# Design review: a nanobody against phosphoribosyl transferase

The target was a phosphoribosyl transferase from Chloroflexota.

Target sequence: MEISSAKVLFNDRYDAGHQLAQRLTEYQGHSVIVLAIPNGGVPVGLGIARALDAELDLVIVRKIPLPLNPEAGFGAVADDGTVILNEELVKKAGLSQQQINDQVARVRDAIRQRSLLYRKERPLVLLRGKTVIVTDDGLASGFTMKAAVESVRRRHPGQVVIAVPVASAAAMEQITPIADSVVTIAVGSMARFAVVNFYRHWHDLRDAEVIQCLEEWRSRRFGPERSIEEPASQRRGRGLFRHSQS

Starting nanobody, numbered sequentially along its chain: EVQLVESGGRLVRTGGSLRLSCAASGFNIRFYTMGWFRQAPGKEREVVAAIRPFNGKTTHASFVKGRFTISRDNAKNTVYLQMNSLKPEDTAVYYCAALLGLRFWPAKFYEYWGQGTQVTVSS

Here is the predicted structure of the unmutated complex.
Amino acid sequence: MEISSAKVLFNDRYDAGHQLAQRLTEYQGHSVIVLAIPNGGVPVGLGIARALDAELDLVIVRKIPLPLNPEAGFGAVADDGTVILNEELVKKAGLSQQQINDQVARVRDAIRQRSLLYRKERPLVLLRGKTVIVTDDGLASGFTMKAAVESVRRRHPGQVVIAVPVASAAAMEQITPIADSVVTIAVGSMARFAVVNFYRHWHDLRDAEVIQCLEEWRSRRFGPERSIEEPASQRRGRGLFRHSQS
Amino acid sequence: EVQLVESGGRLVRTGGSLRLSCAASGFNIRFYTMGWFRQAPGKEREVVAAIRPFNGKTTHASFVKGRFTISRDNAKNTVYLQMNSLKPEDTAVYYCAALLGLRFWPAKFYEYWGQGTQVTVSS
Repeated sequence: MEISSAKVLFNDRYDAGHQLAQRLTEYQGHSVIVLAIPNGGVPVGLGIARALDAELDLVIVRKIPLPLNPEAGFGAVADDGTVILNEELVKKAGLSQQQINDQVARVRDAIRQRSLLYRKERPLVLLRGKTVIVTDDGLASGFTMKAAVESVRRRHPGQVVIAVPVASAAAMEQITPIADSVVTIAVGSMARFAVVNFYRHWHDLRDAEVIQCLEEWRSRRFGPERSIEEPASQRRGRGLFRHSQS
Repeated sequence: EVQLVESGGRLVRTGGSLRLSCAASGFNIRFYTMGWFRQAPGKEREVVAAIRPFNGKTTHASFVKGRFTISRDNAKNTVYLQMNSLKPEDTAVYYCAALLGLRFWPAKFYEYWGQGTQVTVSS
């Protein structure tokens, strides 16, 4: 729905993921991979992955903060090095090319450290030919999602779906040209858009919570690696569990 | 307050042409995929055409290939269906519908619906 003033739509990010997943049921039975933008996108992505029985992985993207106002961003960087700039804001802020380069380099270093923390040594999930759902907890400017989608496109997905619980009107304009589909529960047309205003409970997700979401879901899909040995014969005993669930 | 109002349905001869209009109020169609659906007596409602927000990309059902064209005018908050080379099997109630975001979805996902306009194609 389009809304012109902020209201609480979601209890938390896990609830938002559950509600958003109900809008994605056409993708059941597709070869789906869910890519969450950390940190806030991960609980949302978990809800989608559960509903679609899909793999959950990350696309690591960070906004590029203004030097003197770190809460505002003038672009985004993805983990493949993709850079998207808000050229209008760059002009208004009077940023030199050197200031831009310095901020981009710092963000690239931060992305490298986060990649080591979250992925450890696991290989990236293969995207070729897949339906890739890219998600976050909401879209204010759309630049992080734009960078994420450009990074994903270089990995040759069959299609790209952007799915977020809430987006600003500005974000919708930025992302609509670059996706095969855009799925959202609400679009905010108010002058001052903040993702947090649509959530009853909001906290800064710590790295440990991100890691826990990823490890919990991976363990469910692949089973306990160290102690459990579910023989192939016992899989037949479950009846409804063909070779269907990976 | 949200309302979709279809108009322009009437009786027309086989081979004729007709233009349907859908005036939206209470929301801005620029954020919505807009669709035309039809329902003949005793049949399920089926998608005829849809148009994406912003970039205006369209999808048409195969049974209307080359005969129908969906369009929109965001300034008038209105969606159109130009119907050419009409056949008796095009006889149905035609509905306008709106879906937030960028999709050509089954009818069950559309949030807003008009009351419909009758199109009748005589031999």

All structures and binding outcomes described here are computed predictions, not measurements.

## Trial 1: L102→A

In the binder's CDR3, L102 lay against target T176, S181 and V182 and formed a backbone-to-backbone hydrogen bond with V182. Swapping it for alanine gave a far better predicted binder, which became the best design so far. A102 kept that bond and packed only against V182. Binder R52 gained a hydrogen bond to the target's T176 backbone, while binder R103 lost its salt bridge to target E26. Leucine's forked side chain may have fitted awkwardly beside the paired backbones.

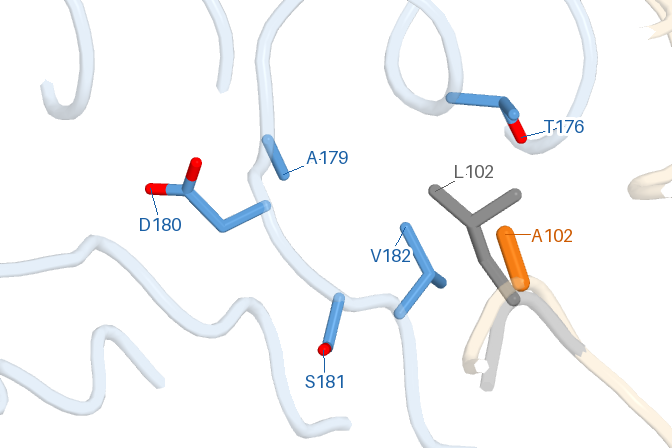
L102→A, with the old side chain in gray, the new one in orange and target residues, including T176, S181 and V182, in blue. In every panel, a dashed line is a polar contact in that particular model; the description keeps to bonds found in a majority of the models.

## Trial 2: R52→E

Glutamate replaced CDR2 residue R52, which had hydrogen-bonded to the target backbone at T176 and A179. The swap was predicted to destabilize the complex and was not kept. E52 only grazed target D180, probably because glutamate is shorter than arginine and cannot donate hydrogen bonds to backbone carbonyls.

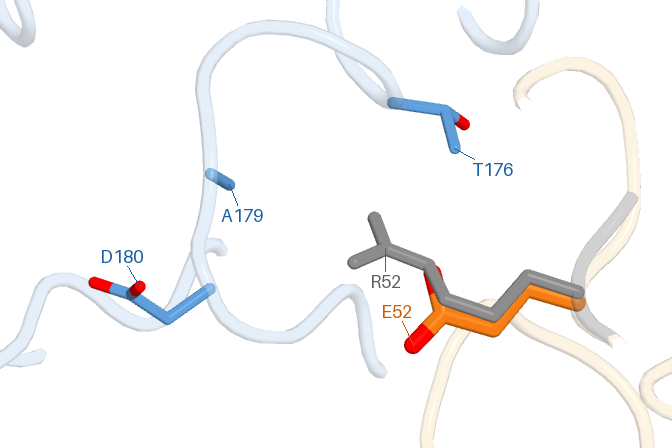
R52→E beside target T176, A179 and D180.

## Trial 3: P53→F

P53 in CDR2 only brushed target T176. Putting phenylalanine there made a much poorer predicted binder, so proline stayed. F53 found no consistent contact, and its neighbors shifted: binder R52 lost its bond to target T176, and binder F54 exchanged target M172 for P177. The bulky ring may have distorted the loop.

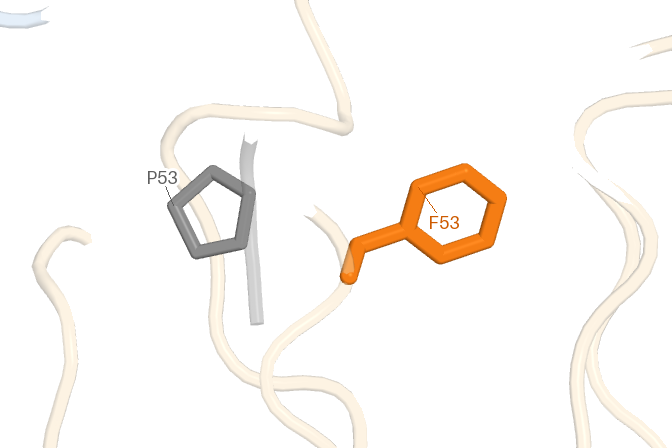
P53→F, with no target residue near enough to be drawn.

## Trial 4: N28→T/F31→D/R52→S

In CDR1, the N28 backbone hydrogen-bonded to target E2, and F31 rested on target E2, A169, V187 and S189. Binder R52 bonded to the target backbone at T176 and A179. Together the swaps were predicted to destabilize the complex greatly and were dropped. The variant could not be placed reliably on the target. Losing both aromatic packing and arginine's bonds was a plausible cause, though no single swap could be blamed.

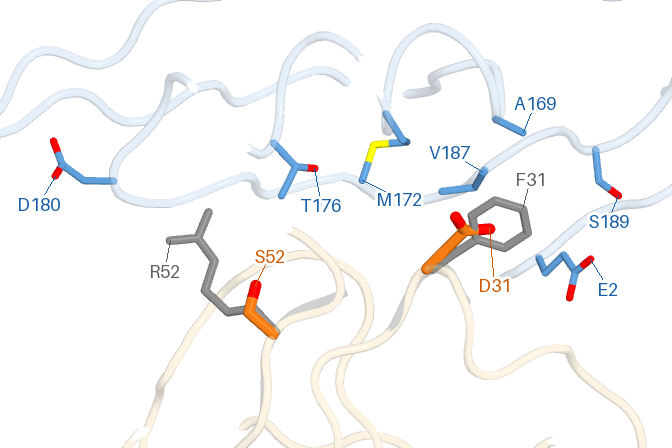
F31→D/R52→S laid onto the earlier design's pose, near target E2, A169, T176, D180 and V187.

## Trial 5: L100→I

CDR3 residue L100 sat against target M1, T184, A186 and V187. With isoleucine there, the nanobody was a better predicted binder, and the swap was carried forward. I100 kept all those partners except A186. Binder Y32 now packed against target M1 and E2, and binder A102 against target T176. Branching closer to the backbone may have let these residues settle while the position stayed hydrophobic.

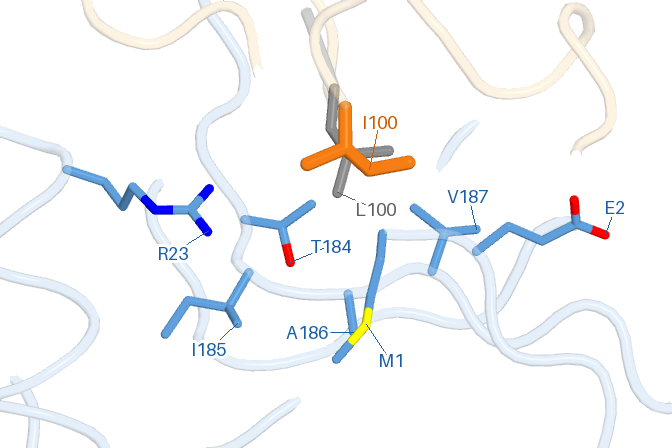
L100→I among target residues including M1, T184, A186 and V187.

## Trial 6: N28→T

Threonine replaced binder N28, whose backbone hydrogen-bonded to target E2. Predicted binding was about the same, and the best design so far kept asparagine. T28 retained the backbone bond and added a further hydrogen bond to E2, while binder R30 gained a salt bridge to target E173. Such polar contacts may have done little more than replace interactions with water.

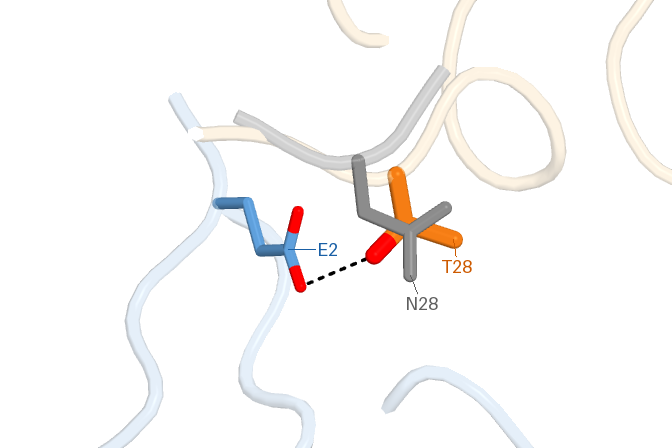
N28→T next to target E2.

## Trial 7: F31→S/I100→L/P106→Q

Binder F31 contacted target E2, A169 and S189. In CDR3, I100 covered target M1, T184 and V187, and P106 leaned on target E26. The combination was a far poorer predicted binder and was set aside. S31 and Q106 barely reached target E2 and E26, respectively, while L100 resumed its earlier contacts. Reduced packing probably contributed, along with the return to leucine, but the effects were not separated.

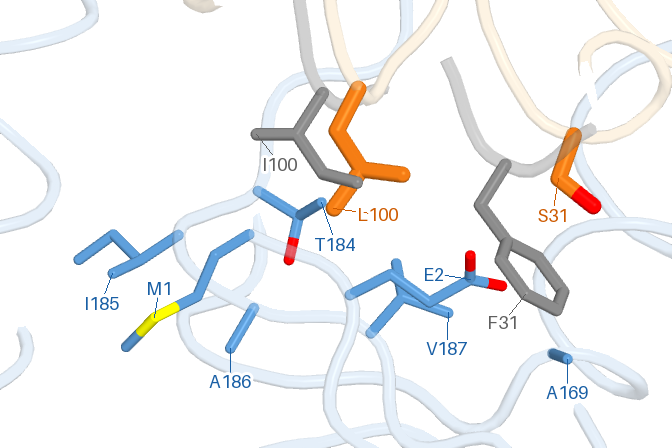
F31→S/I100→L with target M1, E2, A169, T184 and V187.

## Trial 8: R52→N

In the best design so far, R52 hydrogen-bonded to the backbone of target D180. Asparagine in its place was predicted to destabilize the complex severely, so arginine remained. N52 made no lasting contact with the target. Since a neutral amide did not serve here any more than glutamate had, arginine's reach and positive charge were the likely missing features.

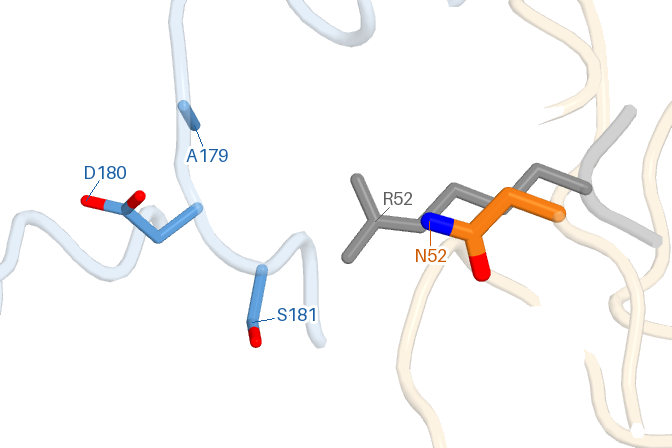
R52→N near target A179, D180 and S181.

## Trial 9: F31→S

This swap removed only the binder's F31 ring, which lay across target E2, A169 and S189. The result was a poorer predicted binder and was not retained. S31 hydrogen-bonded to target E2 but gave up the packing, and binder R103 lost its salt bridge to target E26. A small polar group apparently could not replace the ring's broad surface.

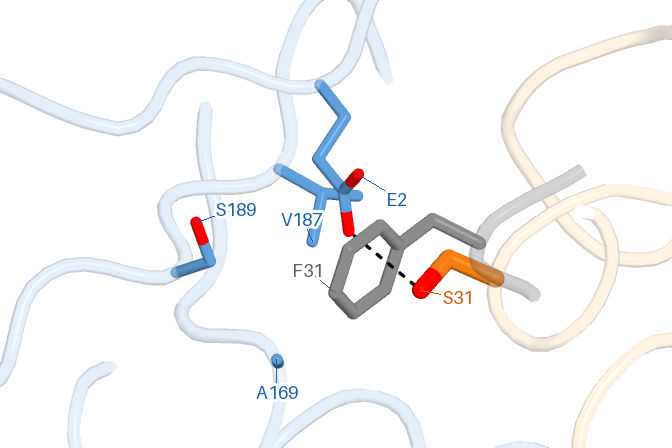
F31→S with target E2, A169, V187 and S189.

## Trial 10: I100→P

Proline replaced binder I100, which packed against target M1, T184 and V187. A large destabilization of the complex was predicted, and isoleucine stayed. No dependable binding pose emerged. Proline restricts the backbone and offers less outward-reaching side chain, so it may have both reshaped CDR3 and left this patch uncovered.

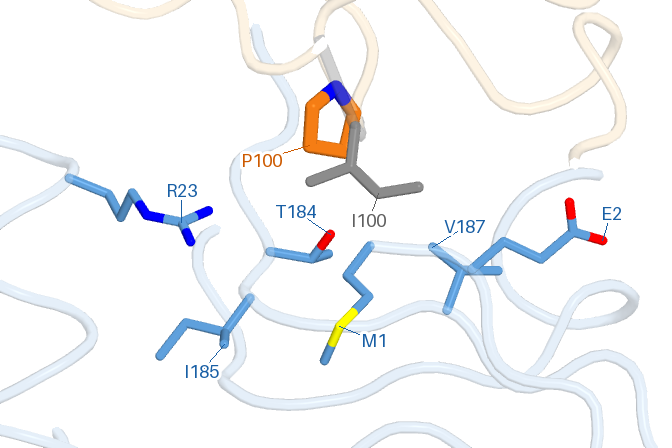
I100→P with target residues including M1, T184 and V187.

## Trial 11: N28→T/I100→P/W105→G

Binder N28 bonded through its backbone to target E2, and binder I100 rested on target M1, T184 and V187. W105 in CDR3 only skimmed target E26. This variant was a much poorer predicted binder and was discarded. T28 kept the backbone bond, P100 made only glancing contacts, and G105 had no steady partner. Proline was the likeliest cause, given its effect alone in trial 10.

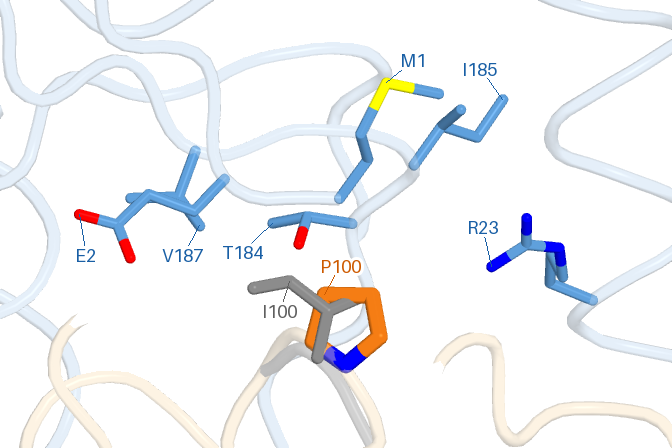
The I100→P swap of this variant, near target M1, R23, T184 and I185.

## Trial 12: N28→T/P53→G/W105→A

The binder's N28 backbone bonded to target E2, while its P53 and W105 lightly touched target T176 and E26, respectively. The swaps were jointly predicted to stabilize the complex, and all three entered the best design so far.

T28 added a hydrogen bond to target E2, whereas G53 and A105 remained peripheral. Binder R30 gained a salt bridge to target E173, R52 a bond to the target's T176 backbone, and F54 packing on target V187, although some CDR3 contacts were lost. N28→T alone had made little difference, so the smaller residues may have helped the loops adjust, but neither was tested separately.

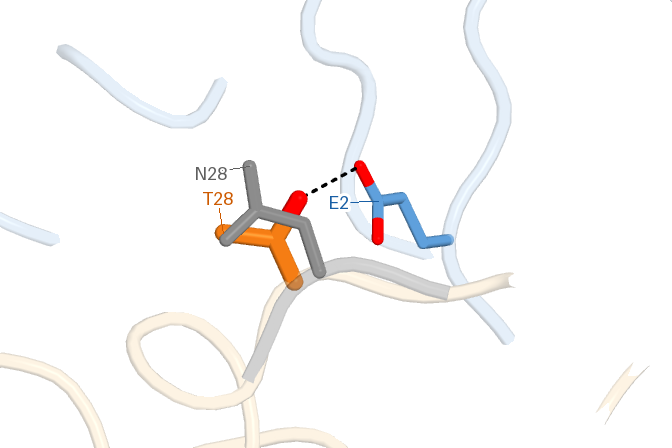
The N28→T swap of this variant, beside target E2.

## Trial 13: T28→Y/I100→E/R103→E

Binder T28 hydrogen-bonded to target E2, and binder I100 covered target M1, T184 and V187. R103 in CDR3 formed a salt bridge with target E26, bonded to the target's R23 backbone and lay along target S181 and V183. The swaps produced a far poorer predicted binder and were not adopted. The pose was too uncertain for contacts to be assigned. Placing negative charges on a largely nonpolar patch and near target E26 was probably costly, though tyrosine's share was unknown.

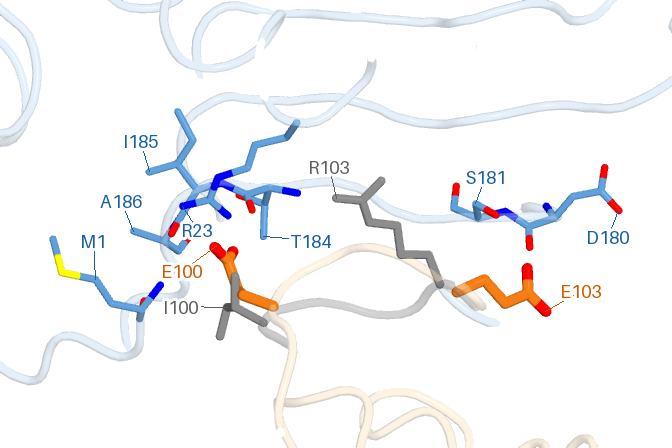
I100→E/R103→E laid onto the earlier design's pose, near target M1, R23, S181 and T184.

## Trial 14: I100→T/G101→S/R103→K

Within CDR3, I100 contacted target M1, T184 and V187, G101 grazed target M172, V182 and T184, and R103 engaged target R23, E26, S181 and V183. These swaps were predicted to destabilize the complex strongly, and none was kept. No reliable pose was obtained. Threonine is more polar than isoleucine, serine larger than glycine, and lysine less versatile in hydrogen bonding than arginine; any of these differences could have mattered.

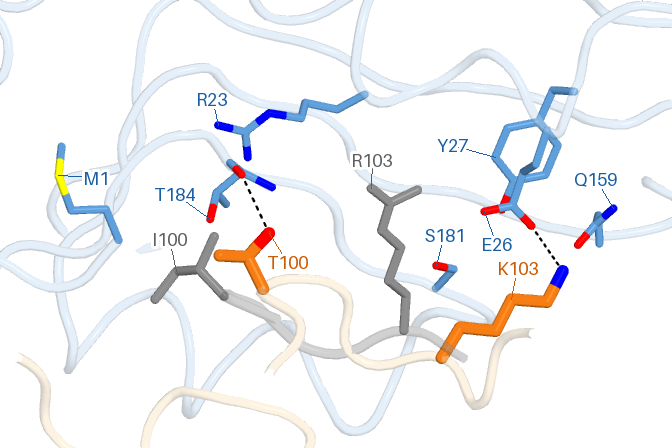
I100→T/R103→K with target M1, R23, E26, S181 and T184.

## Trial 15: A102→M

Binder A102 touched target T176 and paired with the backbone of target V182. Methionine left predicted binding essentially unchanged, so alanine stayed. M102 kept the backbone bond and packed against target T176, S181 and V182, as leucine once had. Size alone therefore seemed not to explain trial 1. A flexible, unbranched chain may fit where leucine did not, although the surrounding design had also changed.

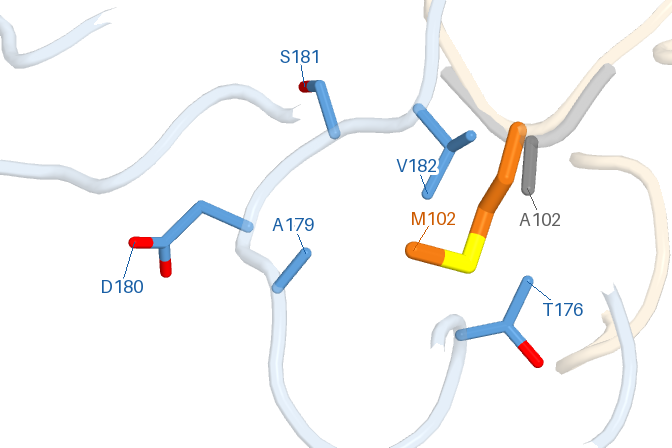
A102→M beside target residues including T176, S181 and V182.

## Trial 16: G101→L

G101 in CDR3 made only faint contact with target M172, V182 and T184. The leucine variant was a much poorer predicted binder, and glycine was retained. L101 packed against target V183 and T184, but binder F31 and F54 both lost target V187, and binder R52 lost its bond to target T176. The added bulk probably propped the other loops away from the surface.

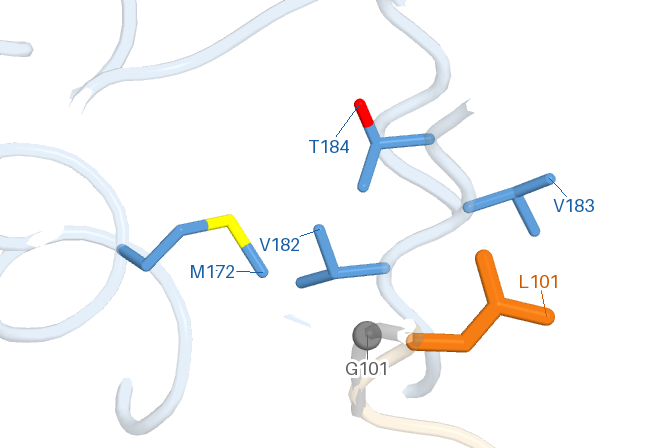
G101→L with target M172, V182, V183 and T184.

## Trial 17: F31→S/I100→L/F109→N

Binder F31 spanned target E2, A169, V187 and S189, and binder I100 met target M1, T184 and V187. F109 in CDR3 rested on target R23 and E26. The combination was predicted to destabilize the complex and was not carried forward. S31 hydrogen-bonded to target E2, N109 scarcely reached target E26, and L100 added target I185 and A186, while binder Y32 lost its packing on target M1. The earlier single swaps at positions 31 and 100 could account for the decline, leaving the role of F109 unresolved.

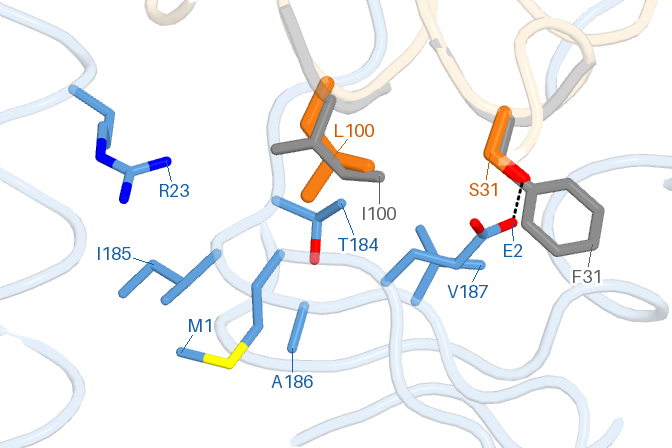
F31→S/I100→L near target M1, E2 and T184 through V187.

## The best design and what the predictions favor

The best design overall came from trial 12. It carried N28→T/P53→G/L100→I/L102→A/W105→A and was a far better predicted binder than the start, with a confidently modelled interface.

Final sequence: EVQLVESGGRLVRTGGSLRLSCAASGFTIRFYTMGWFRQAPGKEREVVAAIRGFNGKTTHASFVKGRFTISRDNAKNTVYLQMNSLKPEDTAVYYCAALIGARFAPAKFYEYWGQGTQVTVSS

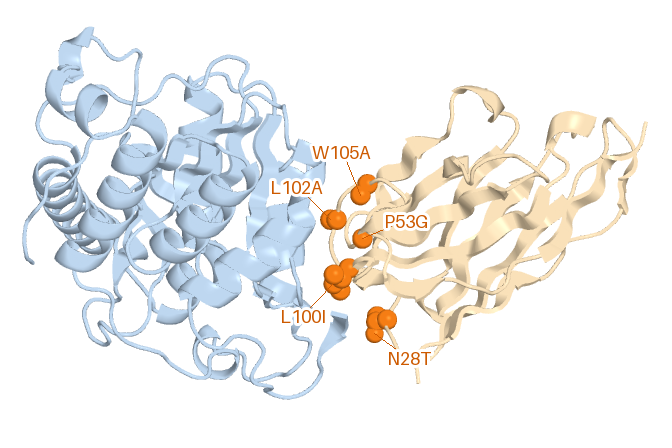
The final complex, with the target in pale blue, the binder in pale orange and side chains that differ from the start as orange spheres.

The predictions favored a CDR3 lying close along the target's S181–T184 strand. That meant isoleucine at binder position 100 against target M1, T184 and V187, glycine at 101, and alanine or methionine rather than leucine at 102, whose backbone paired with target V182. Binder R103 bridged to target E26, though it was never swapped alone.

In the other loops, they favored an aromatic ring at 31 and a long hydrogen-bond donor, arginine, at 52. Binder Y32 and F54 also packed against the target but were not varied. Asparagine and threonine both served at 28, and small residues were accommodated at 53 and 105. The predictions argued against bulk at 53 or 101, proline at 100, and shorter polar residues at 31 or 52. Acidic residues at 100 and 103 also looked unfavorable, though only a combined swap tested them.